The target was the Lipid/polyisoprenoid-binding YceI-like domain-containing protein from Bacteroidota.

Target sequence: MKNLMLTCIVLFTTPIIAQTKTHILNTEQSVINWQGSYSFSFSEHRGTVQFKKGSLITTDGNIINGTFVIDMTTISNEDYLKGWGPVKHLRNKDFFDVDSFPEASLVITSINYFKNTNTHEVFANLKIKGISKPVKFYANVDGNKKTFKTKFIIDRTRWGITYNNELKDKTISDAVEFDVLLQF

Starting nanobody, numbered sequentially along its chain: QVQLVESGGGSVQAGGSLRLSCAASGTTLSNYRLGWFRQAPGKEREGVAALIPVLGLAYYADSVKGRFTVSLDNAKNTVYLQMNSLKPEDTALYYCAAKALFPNYNSDPDRKVYWGQGTQVTVSA

This is the structural model for those sequences.
């Protein structure tokens, strides 16, 4: 009778762990450009506002969420440098009410990636003046440069910002345009 | 190269209707600020209607509210001005105009306003 030697093979399984990374916003190299317009002229007011902080979270290189805080006390425009312009008015209660609401925020709620166009469709909640509303925009992401670029437009009245000029030829559009560069 | 071409002007009696068209080539108007303007003889050009298609926002001068409607047909890349209940004071040369949204602050931004050549509207009493 040959003795059958039972060999126990222990299989070591390595867990496949999703790689989750947090990317901290470089606020100094990130830019928010805003533009407001008049309804019946193609004249514009343009300016900037700064981030206070922000982050993106990726899993296996895919963006899954992000949070951003904007310092509304930094709002500026180009016309201010000439001693004129709407910056004082933008800070007032009938506009952004910066003293009461010094921060705005954006929280990403979902993202759809379209590989064919290398485009991210981003859904987010934008909070301005204490009011949070959903927004959608498209972004171009460069993983090598660690940049996230987007252009989008809002209707400011959704955030209760309904101020308008008393002069009829200076009626202010409800549209606000943003051109944003995030650097991580 | 962006080009705007108006059409649909003409002569009508007071109370009549006209539809102006502004066909664009060289771009897609859906990402523009769009406007209709008019200039009567001896007067300054004035805004009549404005449209921001991506937000669905339309604005009208007080003198035309309730009578004029601005719209965009994306498939034809054409902006319209429907003018109803026309009055003699609506007599003018009508222009369409467009300016791109999202100018680039970090390079040579295109802040050019594109204008059509205009179409005449004449409203007789």
């Amino acid at each position: 009778m040959k003795n059958l030697m039972l060999t126990c093979i222990v299989l070591f399984t390595t867990p496949i762990i999703a790689q989750t990374k947090t990317h901290i916003l470089n606020t100094e190299q990130s830019v928010i450009n805003w533009q407001g317009s008049y309804s019946f002229s193609f004249s514009e007011h343009r300016g900037t506002v700064q981030f206070k902080k922000g982050s993106l979270i990726t899993t296996d290189g895919n963006i899954i969420n992000g949070t951003f805080v904007i310092d509304m006390t930094t709002i500026s425009n180009e016309d201010y440098l000439k001693g004129w312009g709407p910056v004082k008015h933008l800070r007032n209660k009938d506009f952004f009410d910066v003293d009461s609401f010094p921060e705005a925020s954006l929280v990403i709620t979902s993202i759809n990636y379209f590989k064919n166009t290398n485009t991210h469709e981003v859904f987010a909640n934008l909070k301005i003046k204490g009011i949070s509303k959903p927004v959608k925009f498209y972004a171009n992401v460069d993983g090598n440069k660690k940049t996230f670029k987007t252009k989008f437009i809002i209707d400011r009245t959704r955030w209760g910002i309904t101020y308008n000029n008393e002069l009829k030829d200076k009626t202010i559009s409800d549209a606000v345009e943003f051109d944003v560069l995030l650097q991580f | 190269q962006v080009q705007l071409v108006e059409s649909g002007g003409g002569s009508v009696q007071a109370g009549g209707s006209l539809r102006l068209s502004c066909a664009a080539s060289g771009t897609t108007l859906s990402n523009y600020r769009l406007g209709w303007f008019r200039q009567a003889p001896g007067k300054e050009r004035e805004g009549v209607a404005a449209l921001i298609p991506v937000l669905g926002l339309a604005y009208y001068a007080d003198s035309v509210k309730g009578r004029f409607t601005v719209s965009l047909d994306n498939a034809k890349n054409t902006v319209y001005l429907q003018m109803n209940s026309l009055k003699p004071e609506d007599t003018a040369l009508y222009y369409c105009a467009a300016k791109a949204l999202f100018p680039n602050y970090n390079s040579d931004p295109d802040r050019k306003v594109y204008w059509g050549q205009g179409t005449q509207v004449t409203v007789s009493a």

All structures and outcomes here were computed as predictions, and none was measured in an experiment.

## Arginine at 102

The first variant, F102R in the binder's CDR3, ranked lower than the starting design, which remained the incumbent. Phenylalanine had rested against target K151 and E177, with backbone hydrogen bonds to both. Arginine lost K151 but reached Q35, F178 and D179, forming a salt bridge with the last. It also came close to target R46, so charge repulsion may have outweighed the new contacts.

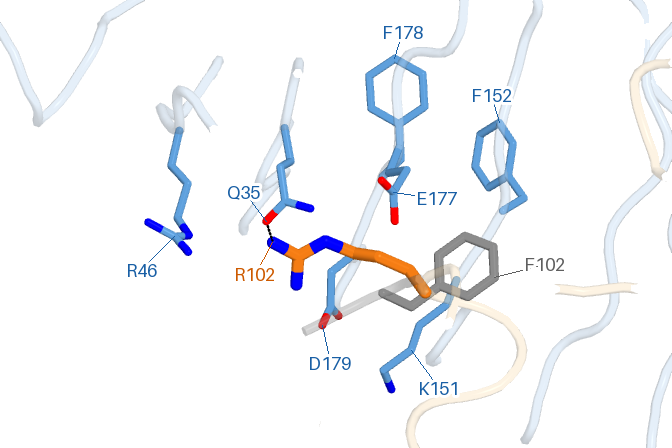
F102R near target Q35, R46, K151, E177 and D179, with the old side chain gray, the new one orange and target residues blue. The close-ups each come from a single predicted structure, whose polar contacts are dashed; the text follows the consensus of the predictions, so the two can differ.

## Phenylalanine at 35

G35F, in CDR1, left the ranking about where it was and was not kept. Glycine had made no lasting contact, whereas the new ring met target F40 and F42. Pairing aromatic rings is often favorable, but other binder residues already covered these two, perhaps leaving little to gain.

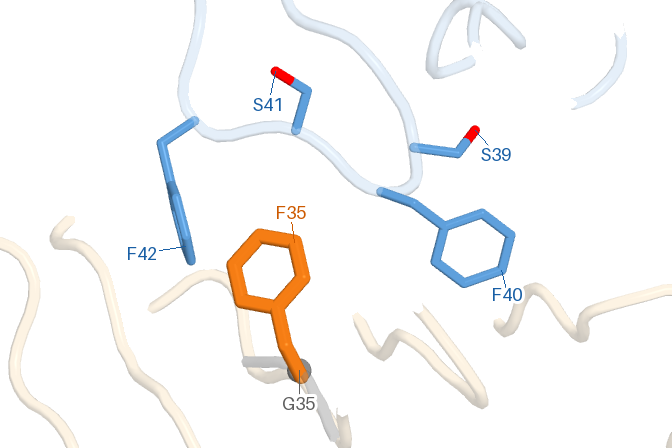
G35F beside target F40 and F42.

## Tyrosine at 102

The F102Y variant ranked level with the incumbent, which stayed. Tyrosine gave up target K151, kept the backbone hydrogen bond to E177 and added contacts with Q35, F178 and D179. It reached much the same surface as arginine had, so its gentler outcome was consistent with charge having been the earlier problem.

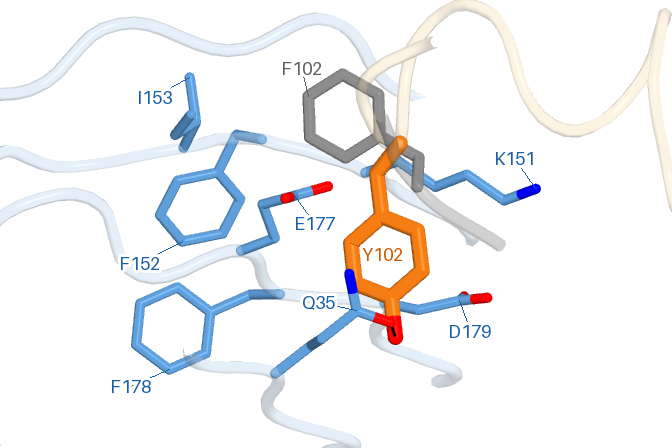
F102Y among target Q35, K151, E177, F178 and D179.

## Tryptophan at 97

A97W, at the base of CDR3, ranked lower. Tryptophan touched target F42 just as alanine had, but binder K99 lost its packing against that ring. Although binder L55 picked up target D155, the bulky indole seemed to crowd a site that a methyl group already served.

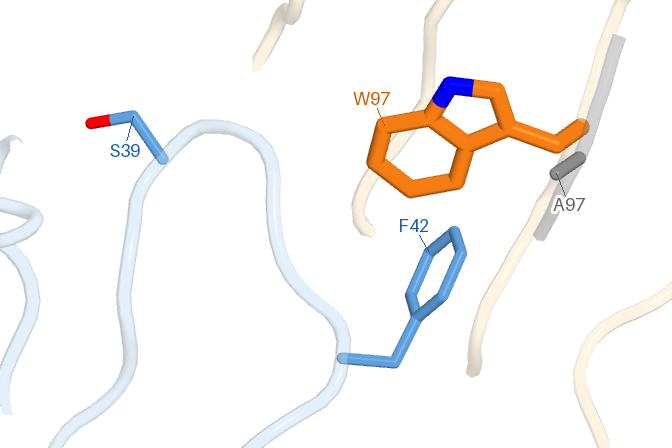
A97W beside target S39 and F42.

## Tryptophan at 55

With L55W in CDR2, the variant ranked far lower. Leucine had nestled against target I153, I154 and A175, a hydrophobic patch well suited to an aliphatic side chain. The tryptophan variant could not be placed reliably on the target, so its contacts were unknown. The ring may simply have been too large.

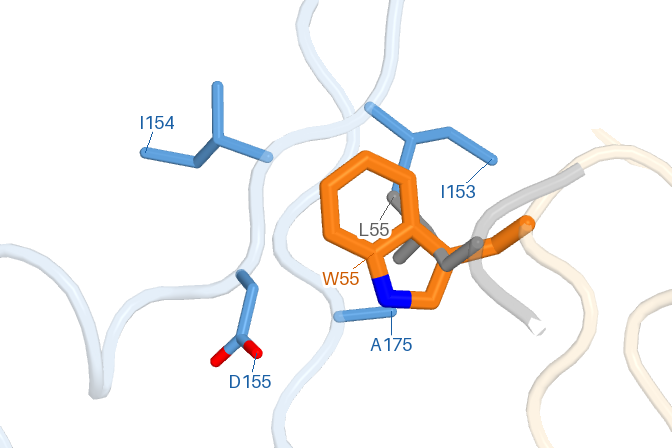
L55W with target I153, I154, D155 and A175.

## Valine at 101

Shortening a CDR3 side chain through L101V made no real difference to the ranking, and leucine stayed. Valine preserved the contacts with target I153 and E177, suggesting that either branched hydrophobic residue could cover this spot.

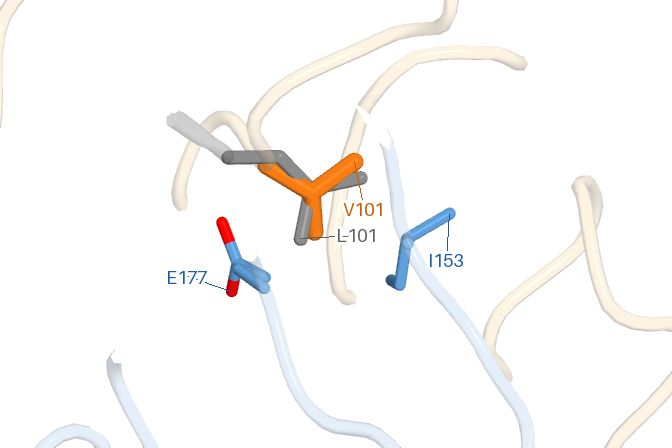
L101V against target I153 and E177.

## Tyrosine at 33

The CDR1 substitution R33Y ranked below the incumbent. Arginine had hydrogen-bonded to the backbone of target Y38. Tyrosine bonded to the S39 backbone instead and lay against S39, F42 and S173, while new contacts appeared elsewhere too. These additions did not compensate, possibly because the long, flexible arginine better suited the backbone of this target loop.

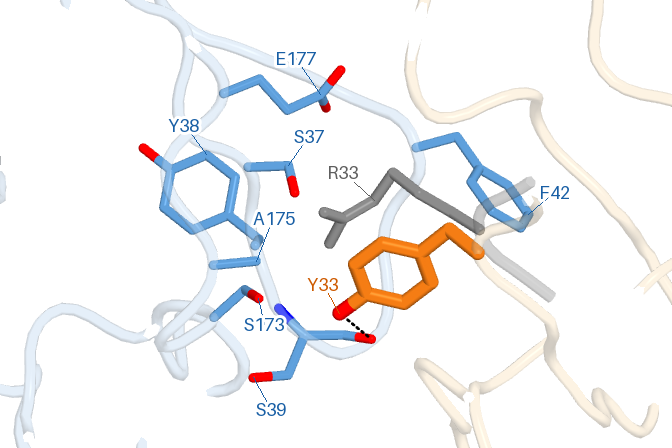
R33Y near target Y38, S39, F42 and S173.

## Aspartate at 104

N104D, in CDR3, ranked neither higher nor lower and was set aside. Neither asparagine nor aspartate made sustained contact with the target, which probably explained why the added negative charge mattered so little.

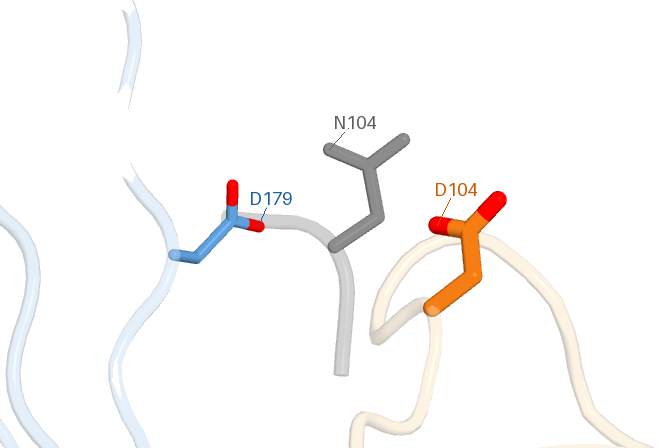
N104D with target D179.

## Lysine at 103

Next door, P103K also ranked about the same as the incumbent. Proline had made no consistent contact, and lysine only grazed target K151, an unpromising partner for another positive charge. Binder Y105 also came to rest against K151, without evident benefit, and proline was retained.

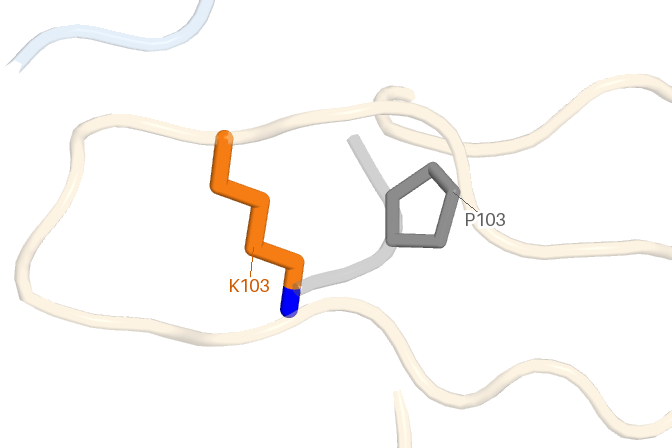
P103K, with the old binder laid onto the new pose and no target residue close enough to draw.

## Tyrosine at 57

L57Y, in CDR2, sent the variant far down the ranking. Leucine had lain against target D155 and D174, while tyrosine kept only D174. The nearby binder Y59 lost its packing and hydrogen bonds with D174, and new contacts with target T171 and F40 did not make up for it. The larger ring apparently disturbed the way its neighbor sat on the target.

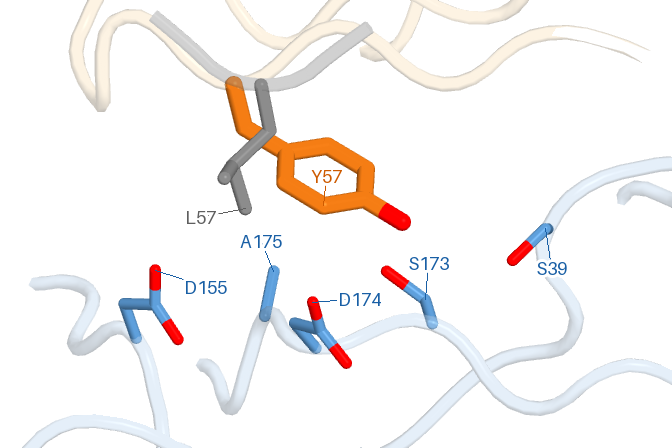
L57Y near target D155, S173, D174 and A175.

## Leucine at 105

The ranking was essentially unchanged by Y105L in CDR3, so tyrosine stayed. It had touched target R46 and D179, whereas leucine touched T150. That the position could swap partners so freely suggested a peripheral role.

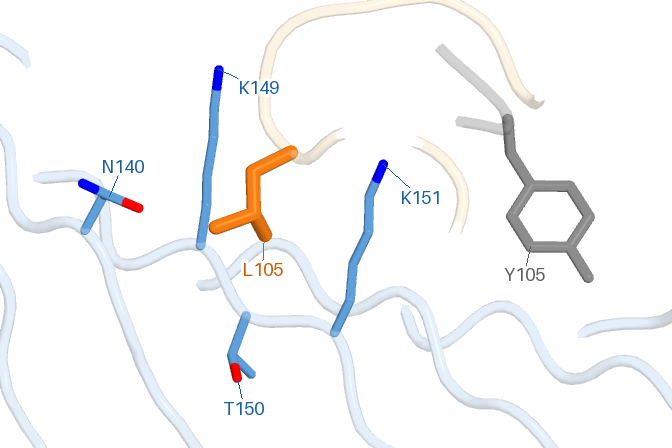
Y105L near target N140, K149, T150 and K151, with the old binder laid onto the new pose.

## Leucine at 102

F102L ranked higher and became the new incumbent. Leucine lost phenylalanine's contacts with target K151, kept the backbone hydrogen bond to E177 and settled against Q35, E177 and F178. Meanwhile, binder P103 came into contact with target K151 and F152. A smaller, uncharged side chain may have let the loop lie closer to the target strands, a change not seen with arginine or tyrosine.

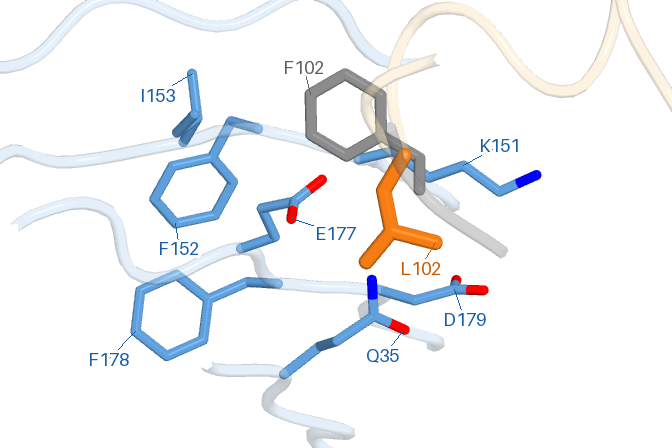
F102L among target Q35, K151, F152, E177 and F178.

## Valine at 57

Added to the F102L design, L57V ranked far lower. Valine only skimmed target D155 and D174, which leucine had reached well. CDR3 was affected too: binder L102 lost target Q35 and its backbone hydrogen bond to E177, and binder P103 lost F152. With both a larger and a smaller replacement faring badly, leucine's length and shape appeared important for seating the whole binder.

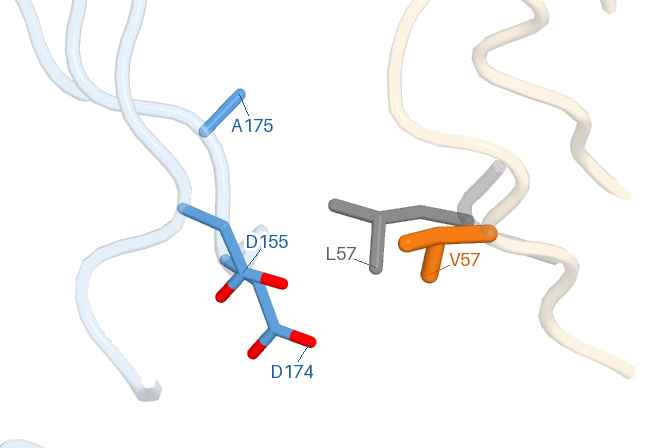
L57V beside target D155, D174 and A175.

## Proline at 108

D108P, further along CDR3, ranked lower. Neither residue held a contact with the target, yet binder L102 lost target Q35, binder P103 lost F152, and binder Y105 moved onto Y138, A139 and N140. Proline restricts the backbone, so it may have reshaped the loop from a distance.

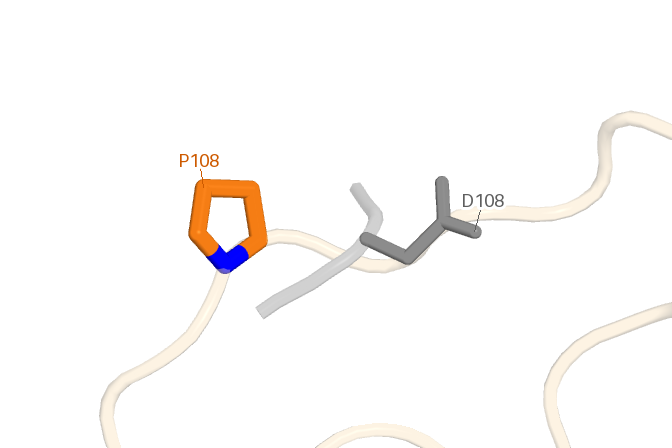
D108P, with the old binder laid onto the new pose and no target residue close enough to draw.

## Arginine at 59

The Y59R variant, changed in CDR2, ranked on a par with the incumbent and was not adopted. Tyrosine had covered target S39, F40 and D174, hydrogen-bonding to the aspartate's side chain and backbone. Arginine kept S39 and F40, added T171 and formed a salt bridge with D174. One polar link seemed to stand in for the other.

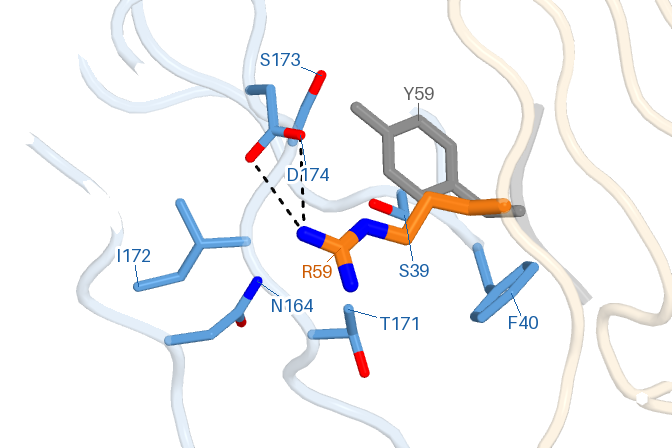
Y59R among target S39, F40, T171 and D174.

## Leucine at 59

Y59L came out lower in the ranking. Leucine retained only target F40, giving up S39 and all contact with D174. Set beside the arginine result, this suggested that the position needed a long side chain with a polar tip able to engage the aspartate.

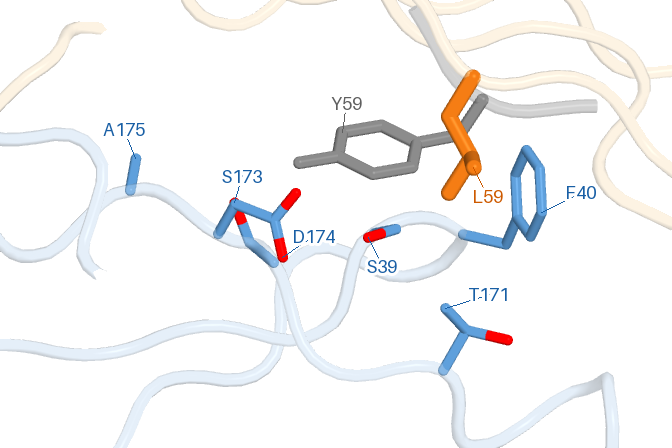
Y59L near target S39, F40 and D174.

## Leucine at 103

P103L ranked higher and took over as the incumbent, with F102L carried along. Proline had touched target K151 and F152, and leucine touched K151 and I153. Binder R111 also gained a salt bridge with target E44, while binder L102 let go of F178. Leucine plausibly suited the isoleucine and the hydrocarbon stem of K151 better than lysine had, although lysine was tried before F102L was in place.

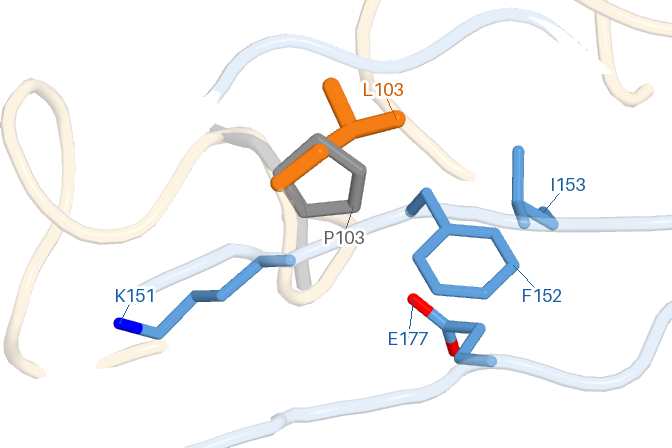
P103L beside target K151, F152 and I153.

## Lysine at 102

L102K ranked lower than the incumbent carrying both leucines. Lysine kept the backbone hydrogen bond to target E177, added one to F152 and touched K151. However, leucine's packing against Q35 and E177 disappeared, and binder L103 lost K151. New polar links from binder N106 and R111 did not offset this. As with arginine, positive charge seemed a poor fit in a region bordered by target K151 and R46.

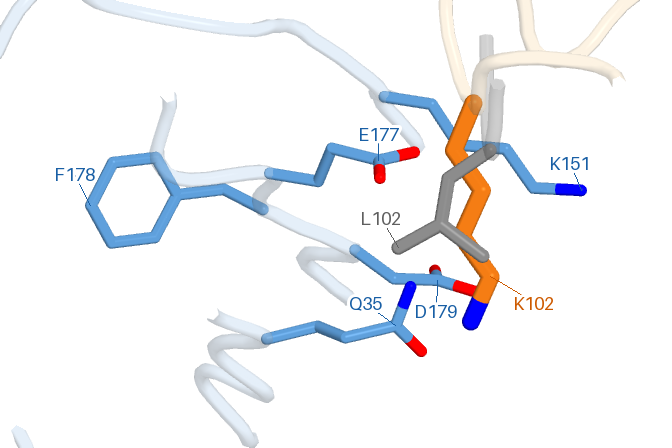
L102K among target Q35, K151, E177 and D179.

## What the predictions favored

The best design combined F102L and P103L. It ranked far higher than the start, and its interface was predicted with confidence.

Final sequence: QVQLVESGGGSVQAGGSLRLSCAASGTTLSNYRLGWFRQAPGKEREGVAALIPVLGLAYYADSVKGRFTVSLDNAKNTVYLQMNSLKPEDTALYYCAAKALLLNYNSDPDRKVYWGQGTQVTVSA

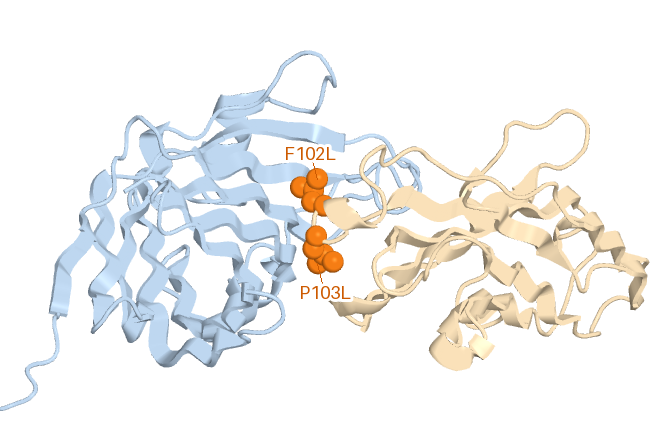
The whole final complex, with the target pale blue, the binder pale orange and the side chains that differ from the start as orange spheres.

The predictions favored moderately sized aliphatic side chains along the target's strands. Leucines at binder positions 102 and 103 covered Q35, E177, K151 and I153, and either leucine or valine served at 101. In CDR2, binder L55 suited the patch of I153, I154 and A175, and binder L57 fitted against D155 and D174. Position 59 called for a polar partner for D174, either tyrosine or arginine.

The target's loop around F40 and F42 was held by binder F37, A50, A97, K99, V113 and W115, with binder R33 hydrogen-bonding to its backbone. Salt bridges joined binder K99 and R111 to target E44, and binder D62 to target K168. Of these binder residues only R33 and A97 were varied, and both were better left alone.

The changes to avoid were large aromatics at binder positions 33, 55, 57 and 97, a shorter side chain at 57, a purely hydrophobic one at 59, positive charge at 102 and proline at 108. Extra contacts alone were a poor guide: the predictions favored uncharged, well-fitting side chains at the CDR3 tip, with the CDR2 contacts left intact.